Client: The target is the bacterial twitching motility protein PilT: MIKLITGKKGTGKTKILVDMINNAVKDTNGDLICIEKGAKLTYDISYKVRLVDSDRFAIEGYEAFYGFIAGMFAGNYDIKEIFIDGILKIGGPDFNELGKMLEKLNILSGNDTQIIFTISADNNELPESVMQFV

The starting design is an 86-residue minibinder: GSEPSSIEAELLPLSEYIAKAKEAIEYLKNNPDGAKYFEGRSDVGFAPVGKKAFMVMFYNKPVDAKREIKRLQKSLKALEAAEAAQ

Co-folded model of the target and the binder:
């Protein structure tokens, strides 16, 4: 299940995501994963969350990001929530490619896993393939 | 609580990933208590990045050997089909 937190830079999306992560730690018995470009959130989130720096694994572009997530699901059936801060920094500015990736991830995650993204864009900039998850 | 397991990942050519998946299946068949002795799991992404795929490993995470063998066998079929289509 895909959830999006949208809005231009400086609208508090990362704080909303951090609050969601730390609340999920209280209630979740499965694995929690946070992905970002760089390890900027190290001191803002619980040590119980697996923080992934996308730069460590050369994850660039939406195809590579999808492949990485699919690899994680193939290896770990206990993943409950995945949080992604700054997906445009990882995948790039092509909102149509973003939408294609989100549709594929929605199928992959099904109803058992929630995948939450922050997107530094206003809703009026986003195509229907993305807006369907807002 | 417990500490989270570390994650490692490597983007590999499909042929190399296929070889590693076969090796992991053989290891788990011979070591049904894989959680104690298999520190690096071979995991398969279904979305190739060109002619490669991510191998993602979760360290310090117990594995159910029978469940993991089934998962690897399914992934191996998909990888072999992708390689044949190249």
């Amino acid at each position: 299940m895909i959830k999006l937190i949208t809005g231009k830079k400086g609208t508090g999306k990362t704080k909303i995501l951090v609050d969601m992560i730390n609340n999920a730690v209280k209630d979740t018995n499965g694995d929690l994963i946070c992905i970002e470009k760089g390890a900027k959130l190290t001191y803002d989130i619980s040590y119980k969350v697996r923080l992934v720096d996308s730069d460590r694994f050369a994850i660039e572009g939406y195809e590579a990001f999808y492949g990485f997530i699919a690899g994680m699901f193939a290896g770990n059936y206990d993943i409950k929530e995945i949080f992604i801060d700054g997906i445009l920094k990882i995948g790039g500015p092509d909102f149509n490619e973003l939408g294609k990736m989100l549709e594929k991830l929605n199928i992959l995650s099904g109803n058992d896993t929630q995948i939450i993204f922050t997107i530094s864009a206003d809703n009026n900039e986003l195509p229907e393939s993305v807006m369907q998850f807002v | 609580g417990s500490e989270p397991s570390s994650i490692e990942a490597e983007l590999l050519p499909l042929s190399e990933y296929i070889a590693k998946a076969k090796e992991a299946i053989e290891y788990l068949k011979n070591n049904p208590d894989g959680a104690k002795y298999f520190e690096g799991r071979s995991d398969v992404g279904f979305a190739p990045v060109g002619k490669k795929a991510f191998m993602v490993m979760f360290y310090n995470k117990p594995v159910d050997a029978k469940r993991e063998i089934k998962r690897l066998q399914k992934s191996l079929k998909a990888l072999e089909a992708a390689e044949a289509a190249q």

How does it sit on the target?

Consultant: The structures and binding outcomes here are all computational estimates, and none has been measured. The binder lays its strands across a largely nonpolar target helix. Binder F54, V56 and F58 cover a stretch that includes target A64, G67, F68, G71, M72 and G75, while binder A9 rests against target F57 and F68. Around this core, binder E8 forms a salt bridge with target R56, and binder K61 pairs with target D31 and D78. From the binder's second helix, R67 and R71 reach target Y77.

Client: For the first round, rate binder mutation G50R as positive, negative or null for affinity.

Consultant: Negative, most likely. Binder G50 sits in a loop that just grazes target E63. Arginine might seem a natural partner for that acid, but the variant has no reliable modelled pose. The loop may need glycine's small size or backbone freedom.

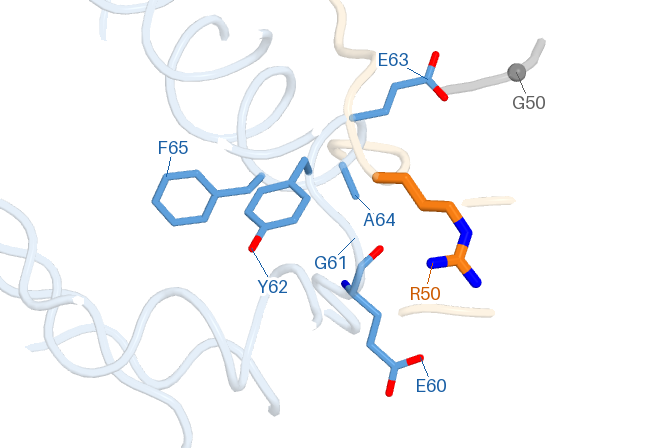
G50R is overlaid on the earlier pose near target Y62, E63 and A64, with the old side chain gray, the new one orange and target residues blue. Here and below, any dashes link polar atoms that lie close in one sampled model; some don't hold up in repeat predictions, and the text doesn't count them.

Client: Judge the A47T variant: does binding to the target drop?

Consultant: Yes, it is predicted to drop. A47, on the binder's second strand, lies against target Y66, and with threonine the binder cannot be placed with confidence. Threonine generally suits strands, but its branch and hydroxyl may fit this contact poorly.

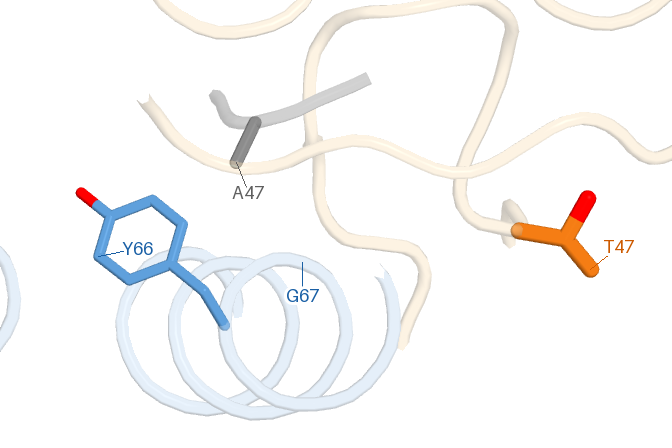
A47T is laid onto the earlier pose beside target Y66 and G67.

Client: Does G50A represent an improvement in binding?

Consultant: No, a predicted regression. The glycine's light touch on target E63 again gives way to an uncertain pose. Since even a methyl group is unfavorable, the likely need is for glycine itself. The starting sequence remains the working design.

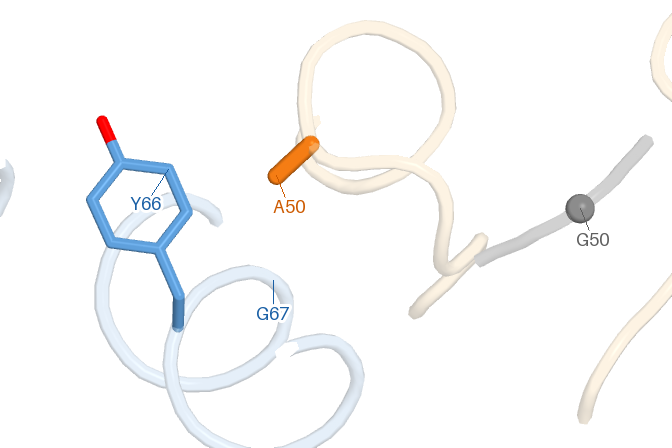
G50A is superimposed on the earlier pose, with target Y66 and G67.

Client: Can S5Y be regarded as beneficial for engaging the target?

Consultant: Yes, it is computed to be beneficial. Binder S5, in a loop, has no stable target contact. Tyrosine hydrogen-bonds to target D31 and lies against both D31 and R50, so its longer reach plausibly extends the interface. Elsewhere, the backbone of binder G50 gains a hydrogen bond to target E63, while binder F58 loses touch with target R50. S5Y enters the working design.

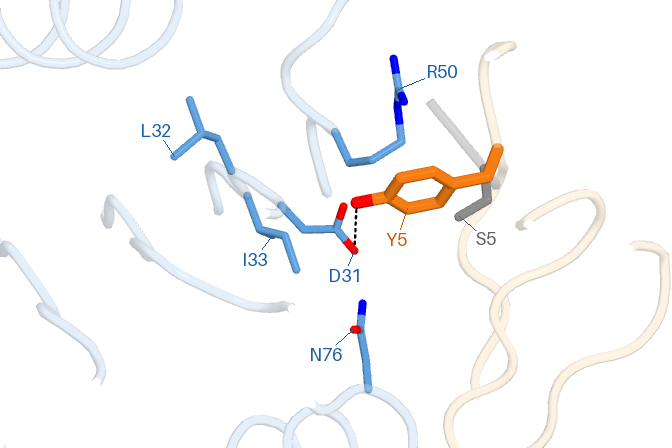
S5Y is shown with target D31, I33 and R50.

Client: How would you rate A9Q for affinity: positive, negative or null?

Consultant: Strongly negative, most likely. A9, on the binder's first strand, nestles against target F57 and F68. Glutamine yields no dependable pose, probably because a longer, polar side chain cannot fit against those rings.

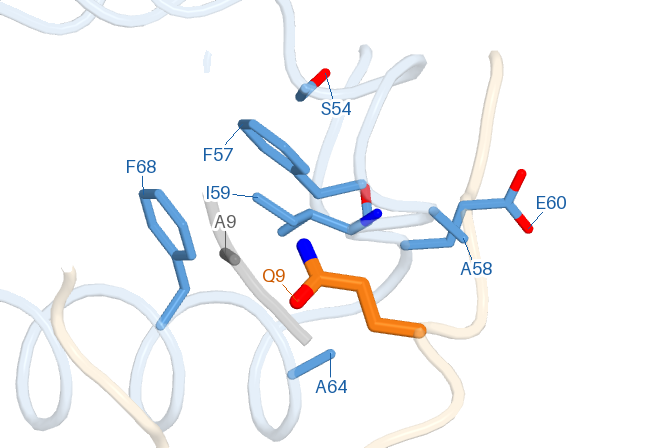
A9Q is overlaid on the earlier pose near target F57, I59 and F68.

Client: Does binding drop with V49H?

Consultant: Yes, predicted binding drops sharply. V49, on the binder's second strand, contacts target E63 and A64, whereas the histidine variant finds no convincing placement. A compact, strand-favoring valine may suit this close approach to the helix better than a polar ring.

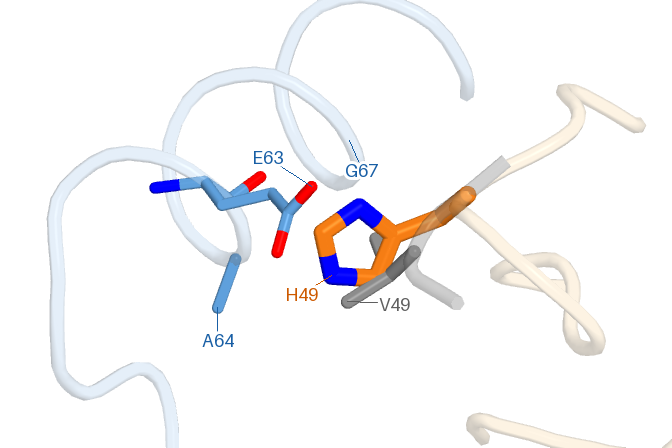
V49H appears beside target E63, A64 and G67.

Client: Is P48A an improvement?

Consultant: No, a large regression in the predictions. P48, on the same binder strand, only brushes target E63, yet alanine leaves the pose unresolved. So faint a contact does not explain the loss; proline may instead hold the local backbone in shape.

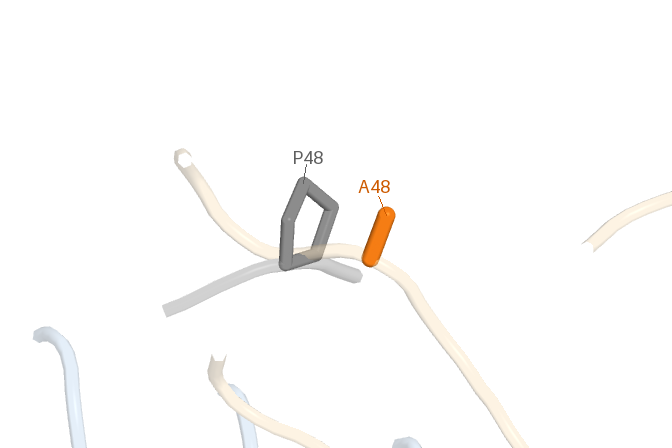
P48A is laid onto the earlier pose, with no target residue near enough to draw.

Client: Would you call R71W beneficial for engaging the target?

Consultant: No, it is expected to be inconsequential. In the working design, R71 on the binder's second helix no longer holds a steady target contact. Tryptophan leans on target A74 and hydrogen-bonds to its backbone, but these additions bring no evident advantage, and arginine stays.

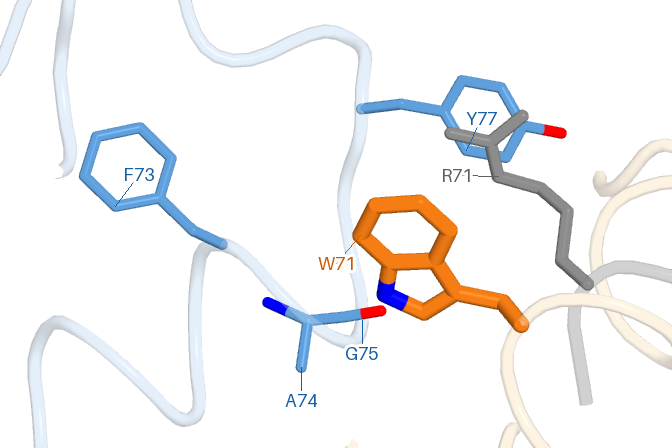
R71W is shown near target F73, A74, G75 and Y77.

Client: Is F58L positive, negative or null for affinity?

Consultant: Very negative, by prediction. F58, on the binder's third strand, covers target M72, G75 and N76. With leucine, no trustworthy pose emerges. Being hydrophobic is apparently not enough here, and the broad, flat ring may be needed to span this surface.

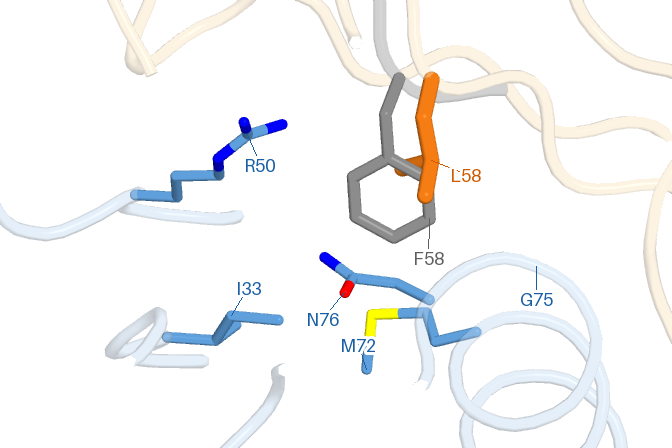
F58L appears with target M72, G75 and N76.

Client: Judge A47Y: does binding drop?

Consultant: Yes, modelled binding drops. Binder A47 touches target Y66, and although a tyrosine could in principle stack with that ring, the variant's placement is uncertain. Together with the threonine result, this suggests there is little room between strand and helix.

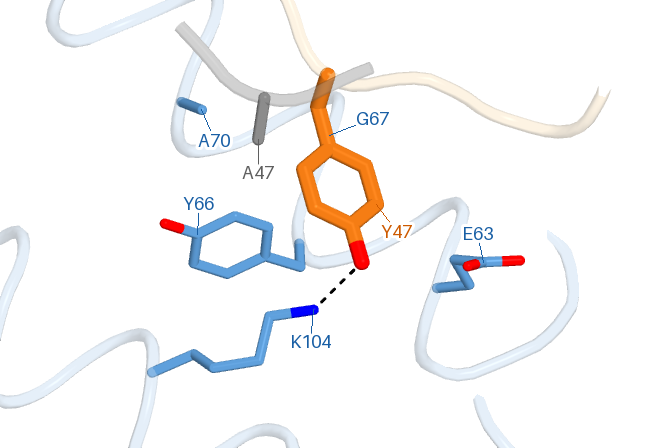
A47Y is shown among target Y66, G67, A70 and K104.

Client: Does R71E represent an improvement in binding?

Consultant: Yes, a predicted improvement. Where the binder's arginine has no lasting contact, glutamate settles against target Y77. Binder A47 also shifts from target Y66 to A70. No new salt bridge appears, so the contacts do not directly explain why reversing the charge helps, though a small reseating of the binder may contribute. R71E joins S5Y in the working design.

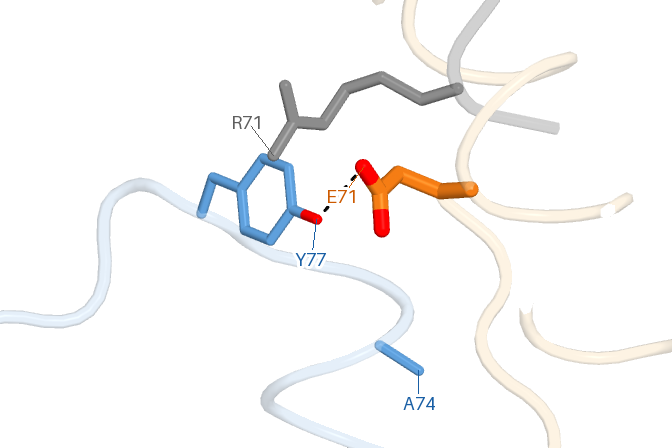
R71E appears beside target A74 and Y77.

Client: Can A9L be regarded as beneficial?

Consultant: No, it is computed to be highly detrimental. Binder A9 fits against target F57 and F68, and leucine gives no credible pose despite being a natural partner for aromatic rings. Polar glutamine and nonpolar leucine both fare badly, which points to size as the limit.

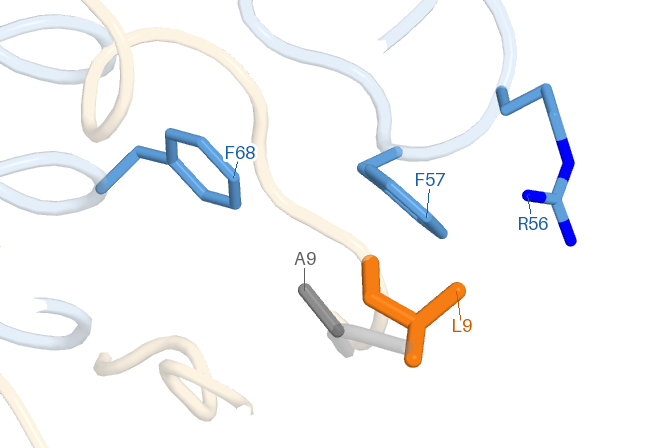
A9L is superimposed on the earlier pose near target R56, F57 and F68.

Client: Rate A47S for affinity.

Consultant: Strongly negative, most likely. Binder A47 now rests on target G67 and A70, and serine leaves the binder without a clear placement. Bulk alone cannot explain this. Serine, threonine and tyrosine all bring a hydroxyl, so the site seems to prefer a side chain that is both small and nonpolar.

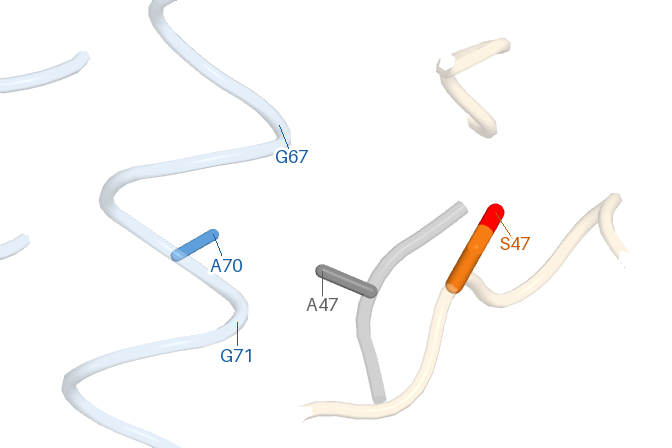
A47S is shown with target G67, A70 and G71.

Client: Judge the D43R variant: does binding drop?

Consultant: No, predicted binding climbs steeply. D43, on the binder's second strand, touches target G75. Arginine hydrogen-bonds to target N76, lies along Y77 and forms a salt bridge with D78. Replacing a short acid with a long, positive side chain probably suits both the shape and the charge of this target loop. The backbone of binder Y5 also gains a hydrogen bond to target R50. The working design takes on D43R.

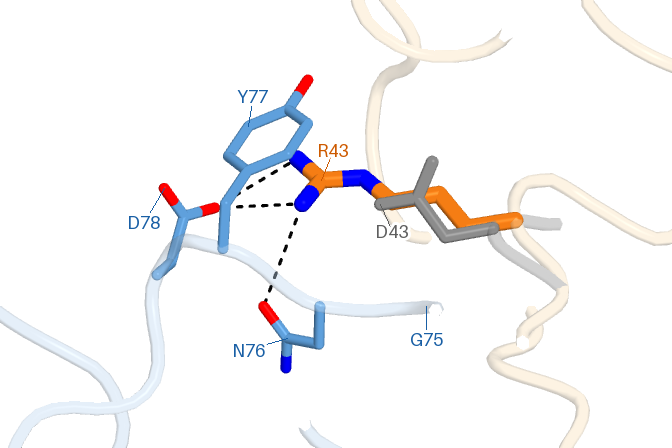
D43R appears alongside target G75, N76, Y77 and D78.

Client: Does Y5L improve binding?

Consultant: No; modelled binding is neither better nor worse. Binder Y5 contacts target D31 and R50, with a backbone hydrogen bond to the latter, while leucine contacts target D31 and I33. Binder I7 gains its own backbone bond to target R50, and binder R43 and K61 add packing with target G75 and D78, respectively. These exchanges seem to balance, suggesting that the tyrosine hydroxyl is dispensable. The working design keeps Y5.

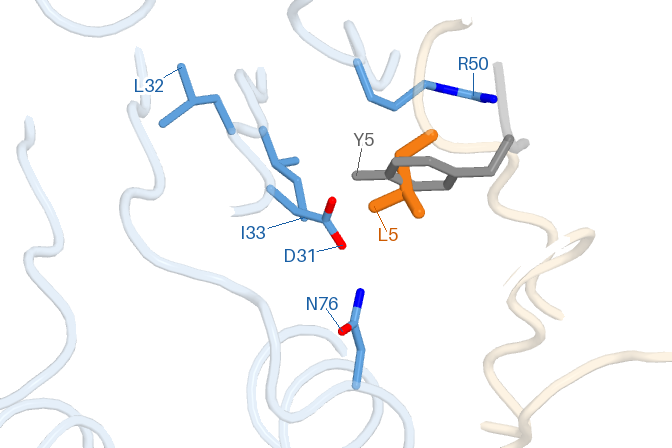
Y5L is shown near target D31, I33 and R50.

Client: Is Y5R beneficial for engaging the target?

Consultant: No, it is expected to be severely detrimental. Arginine trades the tyrosine's contacts for a salt bridge with target D31, a hydrogen bond to the backbone of target K48, and packing against target K48 and R50. Binder S6, I7 and F58 gain contacts too. However, the new positive charge sits close to target R50, and binder G50 loses its backbone bond to target E63. That repulsion and the lost bond may outweigh the gains.

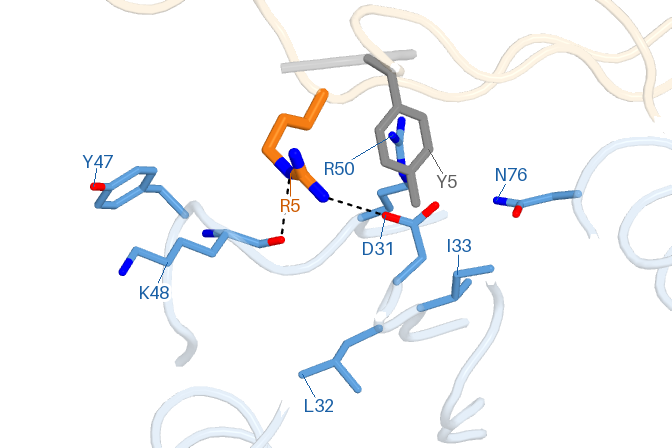
Y5R appears among target D31, K48 and R50.

Client: Positive, negative or null for F46H?

Consultant: Heavily negative, most likely. On the binder's second strand, phenylalanine and histidine alike only skim target G71 and A74. Elsewhere, binder F54 gains contact with target I59, and binder Y5 loses its backbone bond to target R50. These changes hardly account for so large a loss; perhaps F46 supports the binder's own fold.

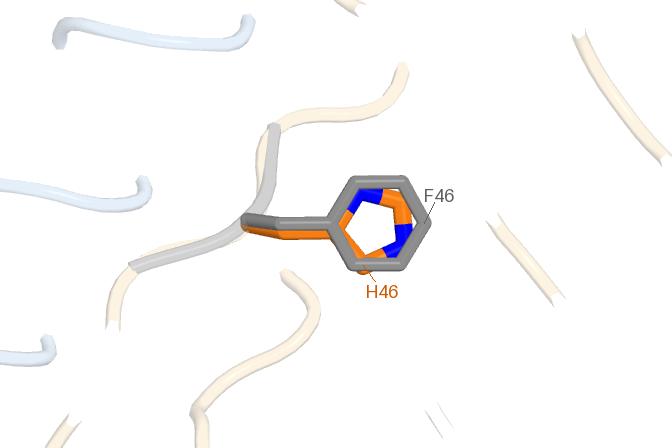
F46H is shown with no target residue close enough to draw.

Client: Does binding drop with R67K?

Consultant: No, it is predicted to hold steady. From the binder's second helix, either side chain rests against target Y77. Both are long and positive, which presumably makes them interchangeable here. R67 stays in the working design.

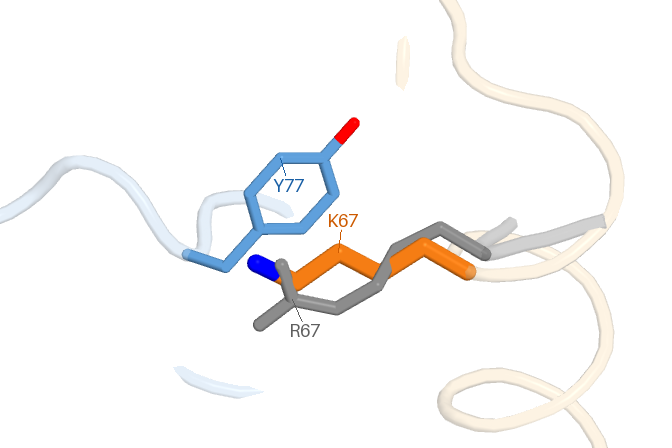
R67K appears beside target Y77.

Client: Which design comes out best overall?

Consultant: The one carrying S5Y, D43R and R71E. It has a confidently modelled interface and is predicted to bind far better than the start: GSEPYSIEAELLPLSEYIAKAKEAIEYLKNNPDGAKYFEGRSRVGFAPVGKKAFMVMFYNKPVDAKREIKELQKSLKALEAAEAAQ

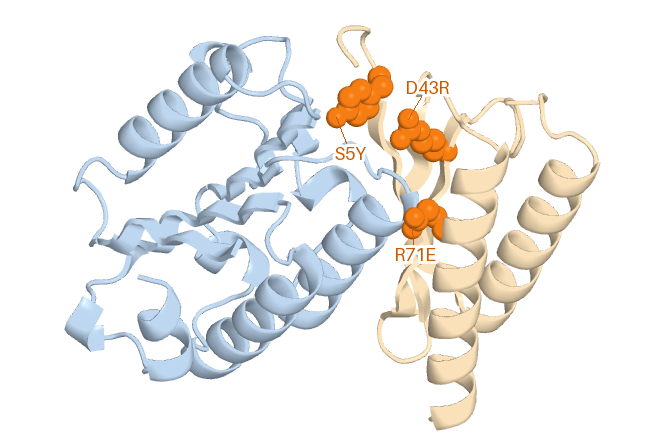
The whole final complex is shown with the target pale blue, the binder pale orange and the side chains changed by S5Y, D43R and R71E as orange spheres.

Client: What does this target want from a binder?

Consultant: The predictions favor a close-fitting, nonpolar strand surface over the target helix. Binder F54, V56 and F58 form its center. Leucine cannot stand in for F58, while the case for F54 and V56 rests on contacts alone. Alanine is preferred at binder position 9, facing target F57 and F68, and at position 47, facing target G67 and A70. Avoid added bulk or polarity at either. Keep binder F46, P48, V49 and G50 as well, since even residues that scarcely touch the target can be costly to replace.

The predicted gains lie around that core. Arginine at binder position 43 suits the target loop from N76 to D78, complementing the salt bridges made by binder E8 and K61. Beside target Y77, glutamate is favored at binder position 71, and either arginine or lysine serves at 67. Binder position 5 favors a sizeable uncharged side chain such as tyrosine or leucine. Avoid arginine there, because pairing it with target D31 also brings it close to the positive charge of target R50.